# Mutating an antibody Fv against a DUF1330 domain-containing protein

The target is a DUF1330 domain-containing protein: MSAYIIFDIEVHDQRGYEEYRRLGAPTLATYGGRFLVRGGEAHTIEGSWSPKRVIVLEFDSISQARAWHQSAEYQAAREIRDRTAHSVGIIVQGT

The starting Fv, numbered sequentially along its heavy (H:) and light (L:) chains: VH: QVQLQESGAELMKPGASVKLSCKTSGYNFLDFPIEWLKQRPGHGLEWVGEIDLELKTTKYNEKFKGRATFTADTSSNMAYMQLSSLTTEDSAIYYCARLFELVIPGFGYWGQGTSVTVSS VL: DIVMTQSPSSLSVSAGEKVTLSCKSSQSLYNSNFKENLLAWYQQKPGQAPKLLIYGASNRASGVPDRFTGSGSGTDFTLTISSVQAEDLAVYYCQNLYDTPYTFGAGTKLELK

Co-folded model of the target and the binder:
Amino acid sequence: MSAYIIFDIEVHDQRGYEEYRRLGAPTLATYGGRFLVRGGEAHTIEGSWSPKRVIVLEFDSISQARAWHQSAEYQAAREIRDRTAHSVGIIVQGT
Amino acid sequence: QVQLQESGAELMKPGASVKLSCKTSGYNFLDFPIEWLKQRPGHGLEWVGEIDLELKTTKYNEKFKGRATFTADTSSNMAYMQLSSLTTEDSAIYYCARLFELVIPGFGYWGQGTSVTVSS
Amino acid sequence: DIVMTQSPSSLSVSAGEKVTLSCKSSQSLYNSNFKENLLAWYQQKPGQAPKLLIYGASNRASGVPDRFTGSGSGTDFTLTISSVQAEDLAVYYCQNLYDTPYTFGAGTKLELK
Repeated sequence: MSAYIIFDIEVHDQRGYEEYRRLGAPTLATYGGRFLVRGGEAHTIEGSWSPKRVIVLEFDSISQARAWHQSAEYQAAREIRDRTAHSVGIIVQGT
Repeated sequence: QVQLQESGAELMKPGASVKLSCKTSGYNFLDFPIEWLKQRPGHGLEWVGEIDLELKTTKYNEKFKGRATFTADTSSNMAYMQLSSLTTEDSAIYYCARLFELVIPGFGYWGQGTSVTVSS
Repeated sequence: DIVMTQSPSSLSVSAGEKVTLSCKSSQSLYNSNFKENLLAWYQQKPGQAPKLLIYGASNRASGVPDRFTGSGSGTDFTLTISSVQAEDLAVYYCQNLYDTPYTFGAGTKLELK
């Protein structure tokens, strides 16, 4: 059963965020991660949530999703994202 | 294999606009920005700018700002550069290019070039 | 804008000779996030698009012969061809990839005697 990581990211340093993307995106392959949504247009249908940049990643399992997120190579890229953007994220078990 | 295929030669008059195309294949179009470059005979290479297809952002060399416009059609893997208010100084070969890899930049893949001639 | 200065502007050599091409930038090209000097070298033959030789100052692109070596850091960079061959006759460009605009040097033309 697939698992998903969902981020909602508000970028405040565009140049630094671009560097994060370039370092971070290649780290997915080792863990079988793949993009389903890469900042696509988001439309609020209920509530007052106003998402900025939504990312949806798909993995073969929660274990793979968690391993990627905790990996040394992704965490190095994440340091740049933490300086250049505000992010919230979850792992979700698929059906 | 990654390929960038550019549109054919253009003969233009001063003051006109031209729209150049770059068809990509062999990779996921959203994974890399498309770079645009100009080369005049005897003047070397100039970076015109780039379009980032994931972030939906553009960056322009200030020398071309207001005259160059980058667009893309993700359904056809096509990138476009429109250059307006042409002068004879715009006569050049124009390239589209892509980074060799994401982490360390270098333009590893190039179109064959499109010749634009602007004559009065 | 970062100014890229190449020397010499042209160079005439015999096959088998070692050549050294210089590229200097008006400011450091070192990026601490990538831990690399963001400098590329290109080879361009008449009627062809440029070909990437070196990126990150010293990384050889795939398919580029071992006789091509990039070196240097900060503001001073060198492309070395250890034993020039006939197919190496071209113009060589360096490029800043540190900050926009991504400027090029004026090129060095390599000719055979």

Every structure and outcome here is a computed prediction, with no binding measurements behind it.

## 1. H:L102Y and L:N33K

Pairing H:L102Y with L:N33K is computed to be unfavorable, so the starting design remains the baseline. In CDR-L1, L:Asn33 hydrogen-bonds to target Glu19 and Arg83 and rests against Ile80. Lysine forms a salt bridge with Glu19 but brings positive charge close to Arg83. In CDR-H3, H:Tyr102 keeps the leucine's contact with target Pro26, reaches Ala25 and hydrogen-bonds to Arg38.

Elsewhere, hydrogen bonds from L:Asn31 and the L:Tyr98 backbone disappear. These losses and the charge repulsion may outweigh the gains.

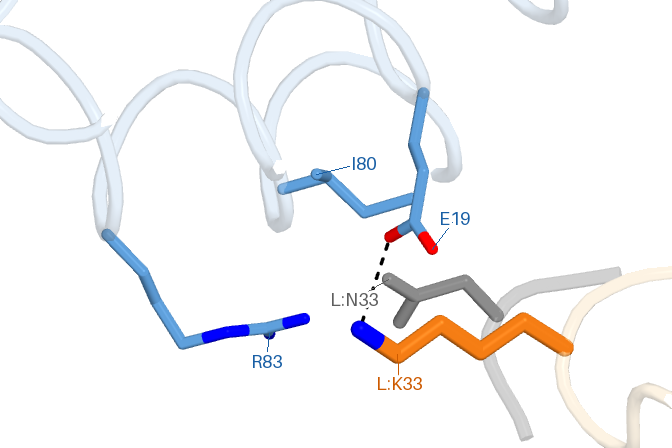
L:N33K beside target Glu19, Ile80 and Arg83, with the old side chain gray, the new one orange and target residues blue. These views use one predicted model apiece and draw its polar contacts as dashes; the text counts only contacts that most of the models share.

## 2. H:T57K and L:Y98L

The variant carrying H:T57K and L:Y98L is computed to be unfavorable. H:Thr57 in CDR-H2 only grazes target Gln14 and Glu18, while L:Tyr98 in CDR-L3 hydrogen-bonds through its backbone to target Arg15. Leucine could in principle keep that bond, but the variant cannot be placed reliably on the target, so the cause stays open.

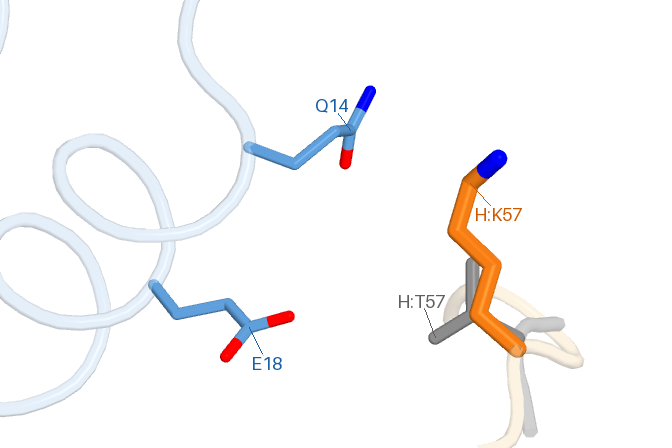
H:T57K near target Gln14 and Glu18.

## 3. H:K59E and L:N31L

Together, H:K59E and L:N31L are computed to be strongly unfavorable. In the baseline, H:Lys59 of CDR-H2 forms a salt bridge with target Glu18, and L:Asn31 of CDR-L1 hydrogen-bonds to target Glu19. No dependable complex emerges for the variant. Plausibly, glutamate repels the first of these acids, while leucine's side chain cannot hydrogen-bond to the second.

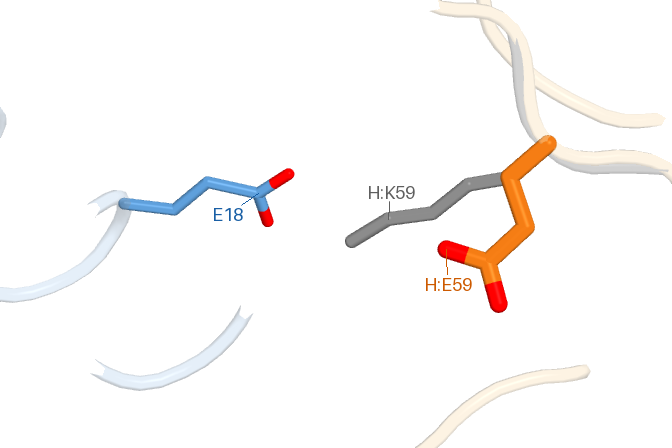
H:K59E near target Glu18, with the variant superimposed on the baseline's pose.

## 4. H:D31E and L:Y98F

Combining H:D31E with L:Y98F is computed to be unfavorable. H:Asp31 in CDR-H1 forms a salt bridge with target Arg38, whereas the longer glutamate loses it and merely brushes Arg21. L:Phe98 retains the backbone hydrogen bond to target Arg15. The lost bridge is therefore the likelier cause, although the mutations are not separated. Keeping a charge does not guarantee keeping its geometry.

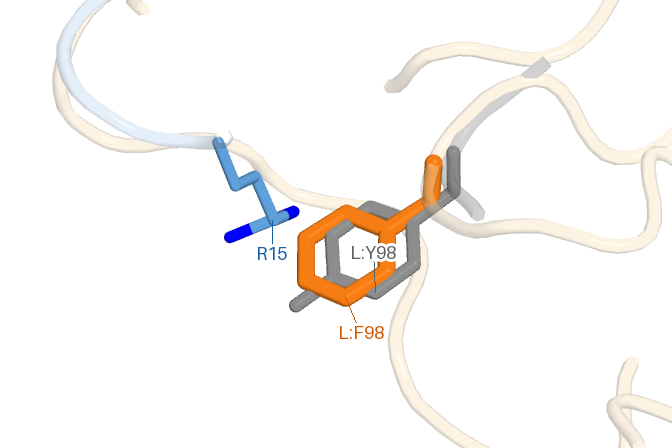
L:Y98F beside target Arg15.

## 5. H:E54W and L:F34D

The effect of H:E54W with L:F34D is computed to be strongly unfavorable. H:Glu54 in CDR-H2 lies against target Arg21, Arg38 and Arg53, forming salt bridges with them. L:Phe34 in CDR-L1 covers target Glu19, Arg22 and Leu23. The variant's placement is uncertain, but it probably suffers from removing an acid among arginines, from putting a charge where a ring covers nonpolar atoms, or from both.

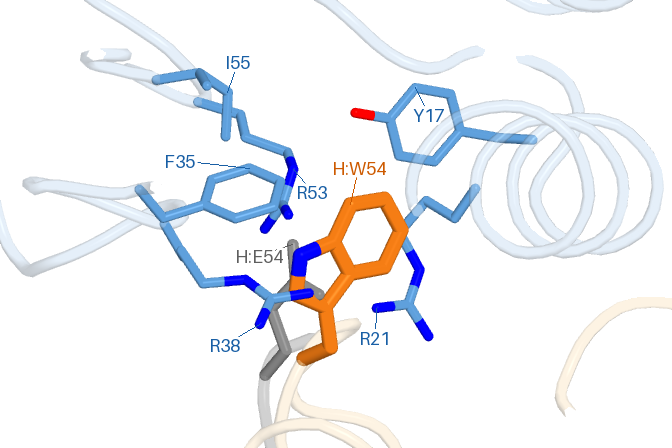
H:E54W overlaid on the baseline's pose, with target Tyr17, Arg21, Phe35, Arg38, Arg53 and Ile55.

## 6. H:D31L and H:D52E

Introducing H:D31L and H:D52E is computed to be strongly unfavorable. The baseline pairs H:Asp31 with target Arg38, and H:Asp52 of CDR-H2 with target Arg21. Leucine cannot form a salt bridge, and glutamate may carry its charge past the position that suits Arg21. Without a trustworthy model of the new complex, this remains an inference.

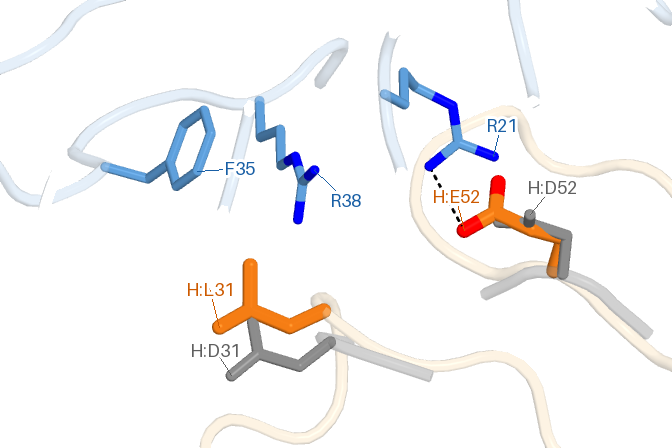
H:D52E and H:D31L with target Arg21, Phe35 and Arg38.

## 7. H:L30E and H:L55W

With H:L30E and H:L55W, the result is computed to be highly unfavorable. H:Leu30 in CDR-H1 only skims target Arg38, but H:Leu55 in CDR-H2 nestles among target Tyr17, Glu18, Arg21 and Arg53. The carbon stems of charged residues can make a good surface for leucine. Tryptophan may be too bulky there, though the prediction settles on no clear arrangement.

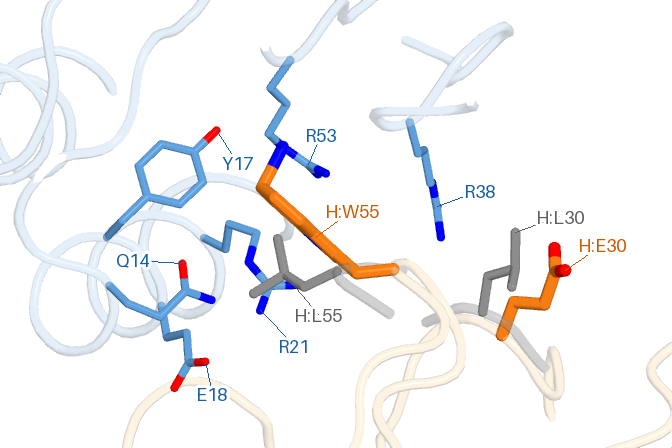
H:L55W and H:L30E with target Gln14, Tyr17, Glu18, Arg21, Arg38 and Arg53.

## 8. H:L102I and L:F34W

The pair H:L102I and L:F34W is computed to be strongly unfavorable. In the baseline, H:Leu102 leans on target Pro26, and L:Phe34 lies along the same helix at Glu19, Arg22 and Leu23. The new contacts cannot be read with confidence. Both mutations preserve hydrophobic character, which suggests a problem of shape: isoleucine branches nearer the backbone, and tryptophan has a larger ring system.

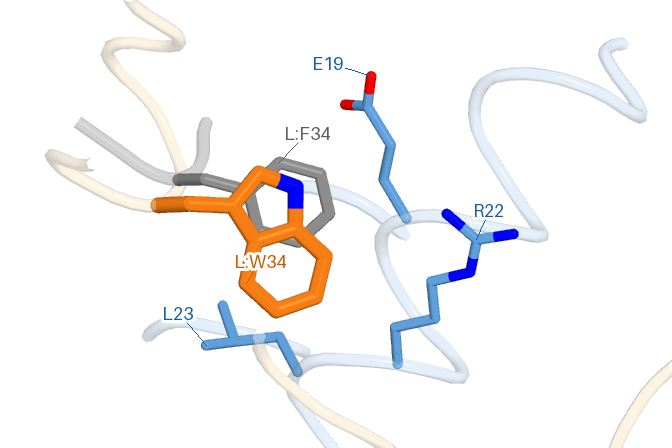
L:F34W beside target Glu19, Arg22 and Leu23.

## 9. H:F32Y and H:V103S

Making H:F32Y and H:V103S is computed to be favorable, and both enter the baseline. Neither ring at H:32 in CDR-H1 contacts the target consistently. In CDR-H3, H:Ser103 grazes target Arg22, Leu23 and Pro26 just as valine does. These contacts do not explain the gain. The added hydroxyls might suit partly exposed sites or help shape the loops.

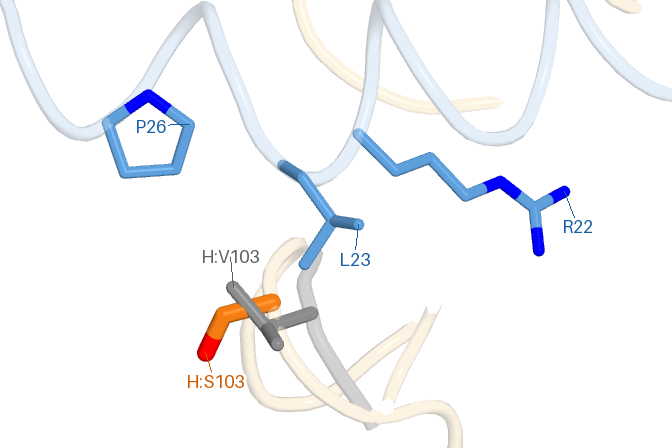
H:V103S near target Arg22, Leu23 and Pro26.

## 10. H:L55I

On its own, H:L55I is computed to be unfavorable. Leucine touches target Tyr17, Glu18 and Arg21, and isoleucine gives up the Tyr17 contact. Closer contact between L:Asp99 and target Arg15 evidently does not compensate. Together with the tryptophan variant, this suggests that the site prefers leucine's particular shape.

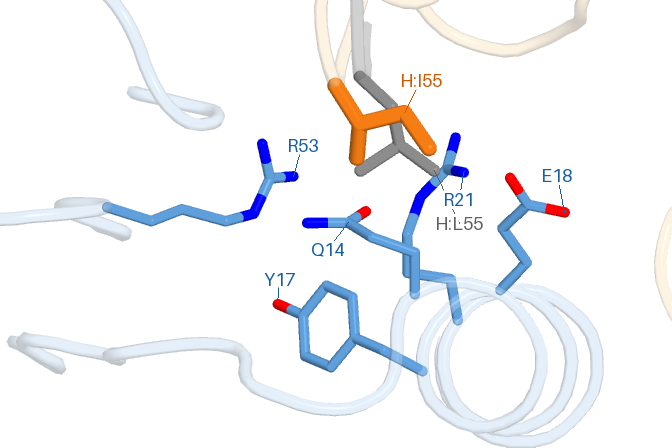
H:L55I among target Gln14, Tyr17, Glu18, Arg21 and Arg53.

## 11. H:L102V and H:S103G

The neighboring mutations H:L102V and H:S103G are computed to be strongly unfavorable. In the current baseline, H:Leu102 rests on target Arg22 and Pro26, with H:Ser103 in light contact alongside. The variant has no reliable position on the target. Valine may be too short to reach the helix, and glycine may loosen CDR-H3.

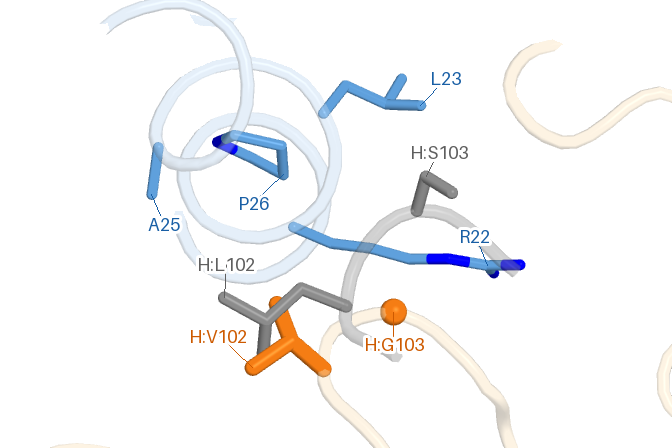
H:L102V and H:S103G with target Arg22, Leu23, Ala25 and Pro26.

## 12. H:N28D

H:N28D alone is computed to be about neutral, and the baseline is unchanged. H:Asn28 in CDR-H1 has no lasting target contact, while aspartate forms a salt bridge with target Arg38. That arginine already has acidic partners nearby, so another may add little beyond the cost of shedding water.

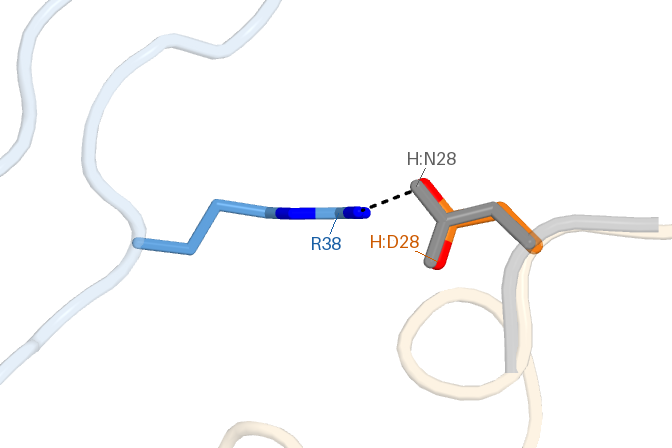
H:N28D beside target Arg38.

## 13. L:A61D

The mutation L:A61D is computed to be favorable and is carried forward. Neither alanine nor aspartate at this CDR-L2 position engages the target. Elsewhere, H:Glu54 stops lying closely against target Arg21, which offers no obvious explanation. An indirect effect on loop conformation or overall charge is possible.

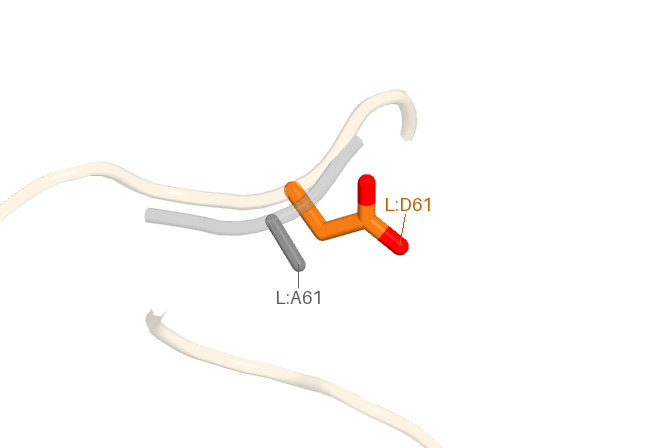
L:A61D, with no target residue near enough to be shown.

## 14. H:L102Q and L:N33W

H:L102Q combined with L:N33W is computed to be highly unfavorable. H:Leu102 lies against target Arg22 in this baseline, while L:Asn33 links target Glu19 and Arg83 by hydrogen bonds and touches Ile80. The new complex is too uncertain to interpret. A small amide can both donate and accept hydrogen bonds, which neither tryptophan nor the earlier lysine can match. Glutamine may also be a poor substitute for leucine's nonpolar surface.

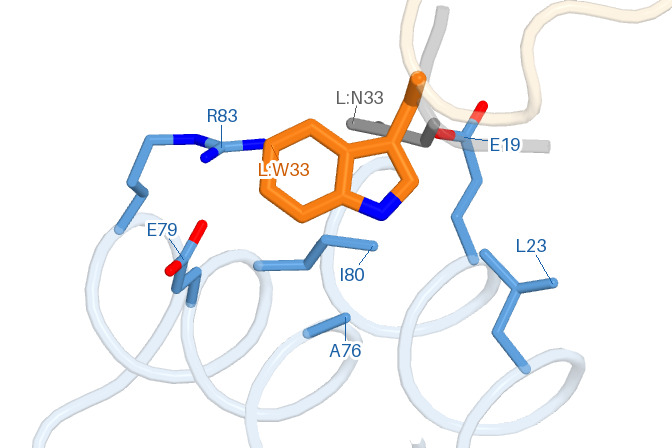
L:N33W superimposed on the baseline's pose, with target Glu19, Leu23, Ala76, Glu79, Ile80 and Arg83.

## 15. H:N28D

On the baseline that now includes L:Asp61, H:N28D is again computed to be roughly neutral and is not kept. Aspartate once more bridges to target Arg38 where asparagine makes no stable contact. An attractive-looking contact need not improve the design as a whole.

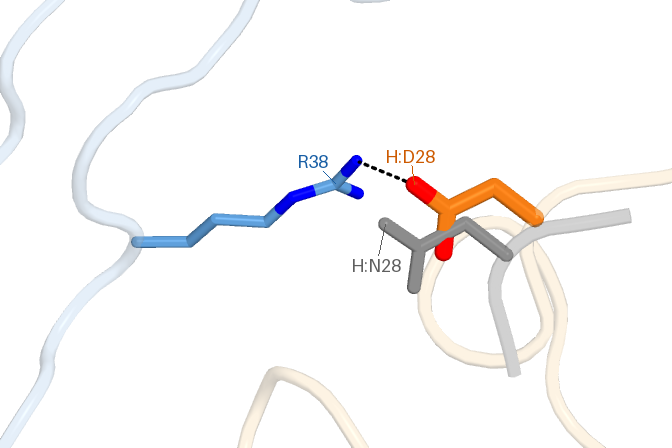
H:N28D and target Arg38.

## 16. H:L99S and H:S103R

Changing CDR-H3 by H:L99S and H:S103R is computed to be unfavorable. H:Ser99 brushes target Arg22 much as leucine does. H:Arg103 presses on target Leu23 more firmly than serine, and H:Leu55 gains contact with target Arg53. However, H:Leu102 loses its hold on target Arg22, and H:Glu50 comes close to the like-charged target Glu18. This rearrangement may cost more than the new contacts return.

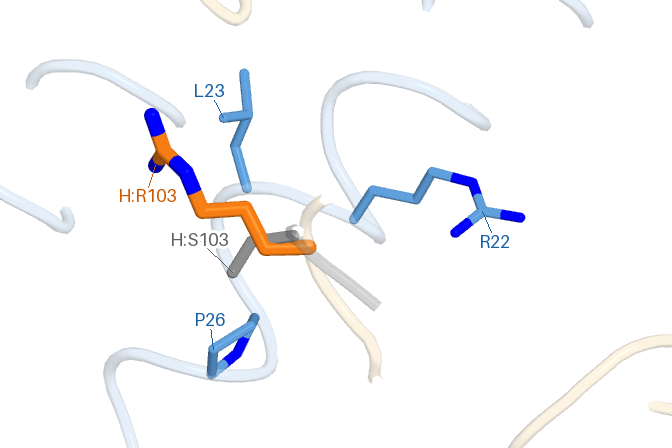
H:S103R near target Arg22, Leu23 and Pro26.

## 17. H:N28D and H:F100K

Adding H:N28D together with H:F100K is computed to be favorable, and both are kept. H:Asp28 makes its familiar salt bridge with target Arg38, while neither phenylalanine nor lysine at H:100 in CDR-H3 holds a target contact. Since H:N28D alone is about neutral on this same baseline, the gain appears to need H:F100K, either by itself or in concert with the aspartate. The contacts do not reveal how it acts.

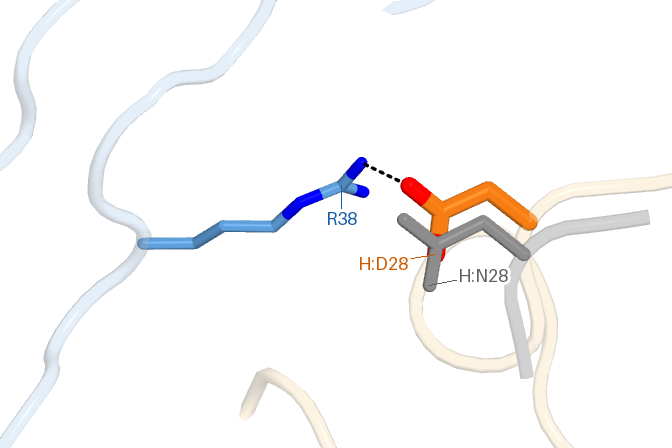
H:N28D next to target Arg38.

## The final design and what the target wants

Variant 17 is the best design overall. It carries H:N28D, H:F32Y, H:F100K, H:V103S and L:A61D, and is computed to be strongly favorable relative to the start, with a confidently predicted interface.

Its sequence is: VH: QVQLQESGAELMKPGASVKLSCKTSGYDFLDYPIEWLKQRPGHGLEWVGEIDLELKTTKYNEKFKGRATFTADTSSNMAYMQLSSLTTEDSAIYYCARLKELSIPGFGYWGQGTSVTVSS VL: DIVMTQSPSSLSVSAGEKVTLSCKSSQSLYNSNFKENLLAWYQQKPGQAPKLLIYGASNRDSGVPDRFTGSGSGTDFTLTISSVQAEDLAVYYCQNLYDTPYTFGAGTKLELK

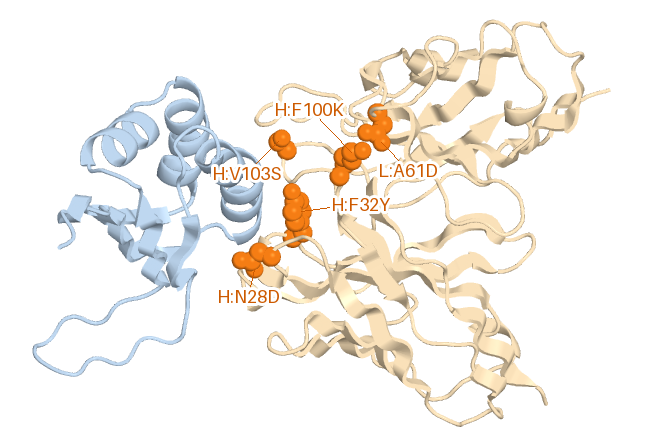
The whole final complex, with the target pale blue, the binder pale orange and side chains that differ from the start as orange spheres.

The predictions favor acids facing the target's arginines: H:Asp28 and H:Asp31 at Arg38, H:Asp52 at Arg21, H:Glu54 at Arg21 and Arg53, and L:Asp99 at Arg15. The target's own acids take complementary partners, with H:Lys59 at Glu18 and the small amides L:Asn31 and L:Asn33 at Glu19. L:Asn33 also reaches target Arg83, and H:Lys56 hydrogen-bonds to the backbone of target Gly39.

Along the target helix, the predictions favor closely fitted nonpolar side chains: H:Leu55 against Tyr17, Glu18 and Arg21, H:Leu99 against Arg22, H:Leu102 against Arg22 and Pro26, and L:Phe34 across Glu19, Arg22 and Leu23. Of these, only H:Leu55 is tested alone, so the other preferences rest on paired mutations.

The predictions disfavor removing or reversing paired charges, crowding the interface with tryptophan, and even conservative changes of length or branching at fitted positions. They favor preserving that core and placing polar or charged residues at sites with little or no target contact, as with H:Tyr32, H:Lys100, H:Ser103 and L:Asp61.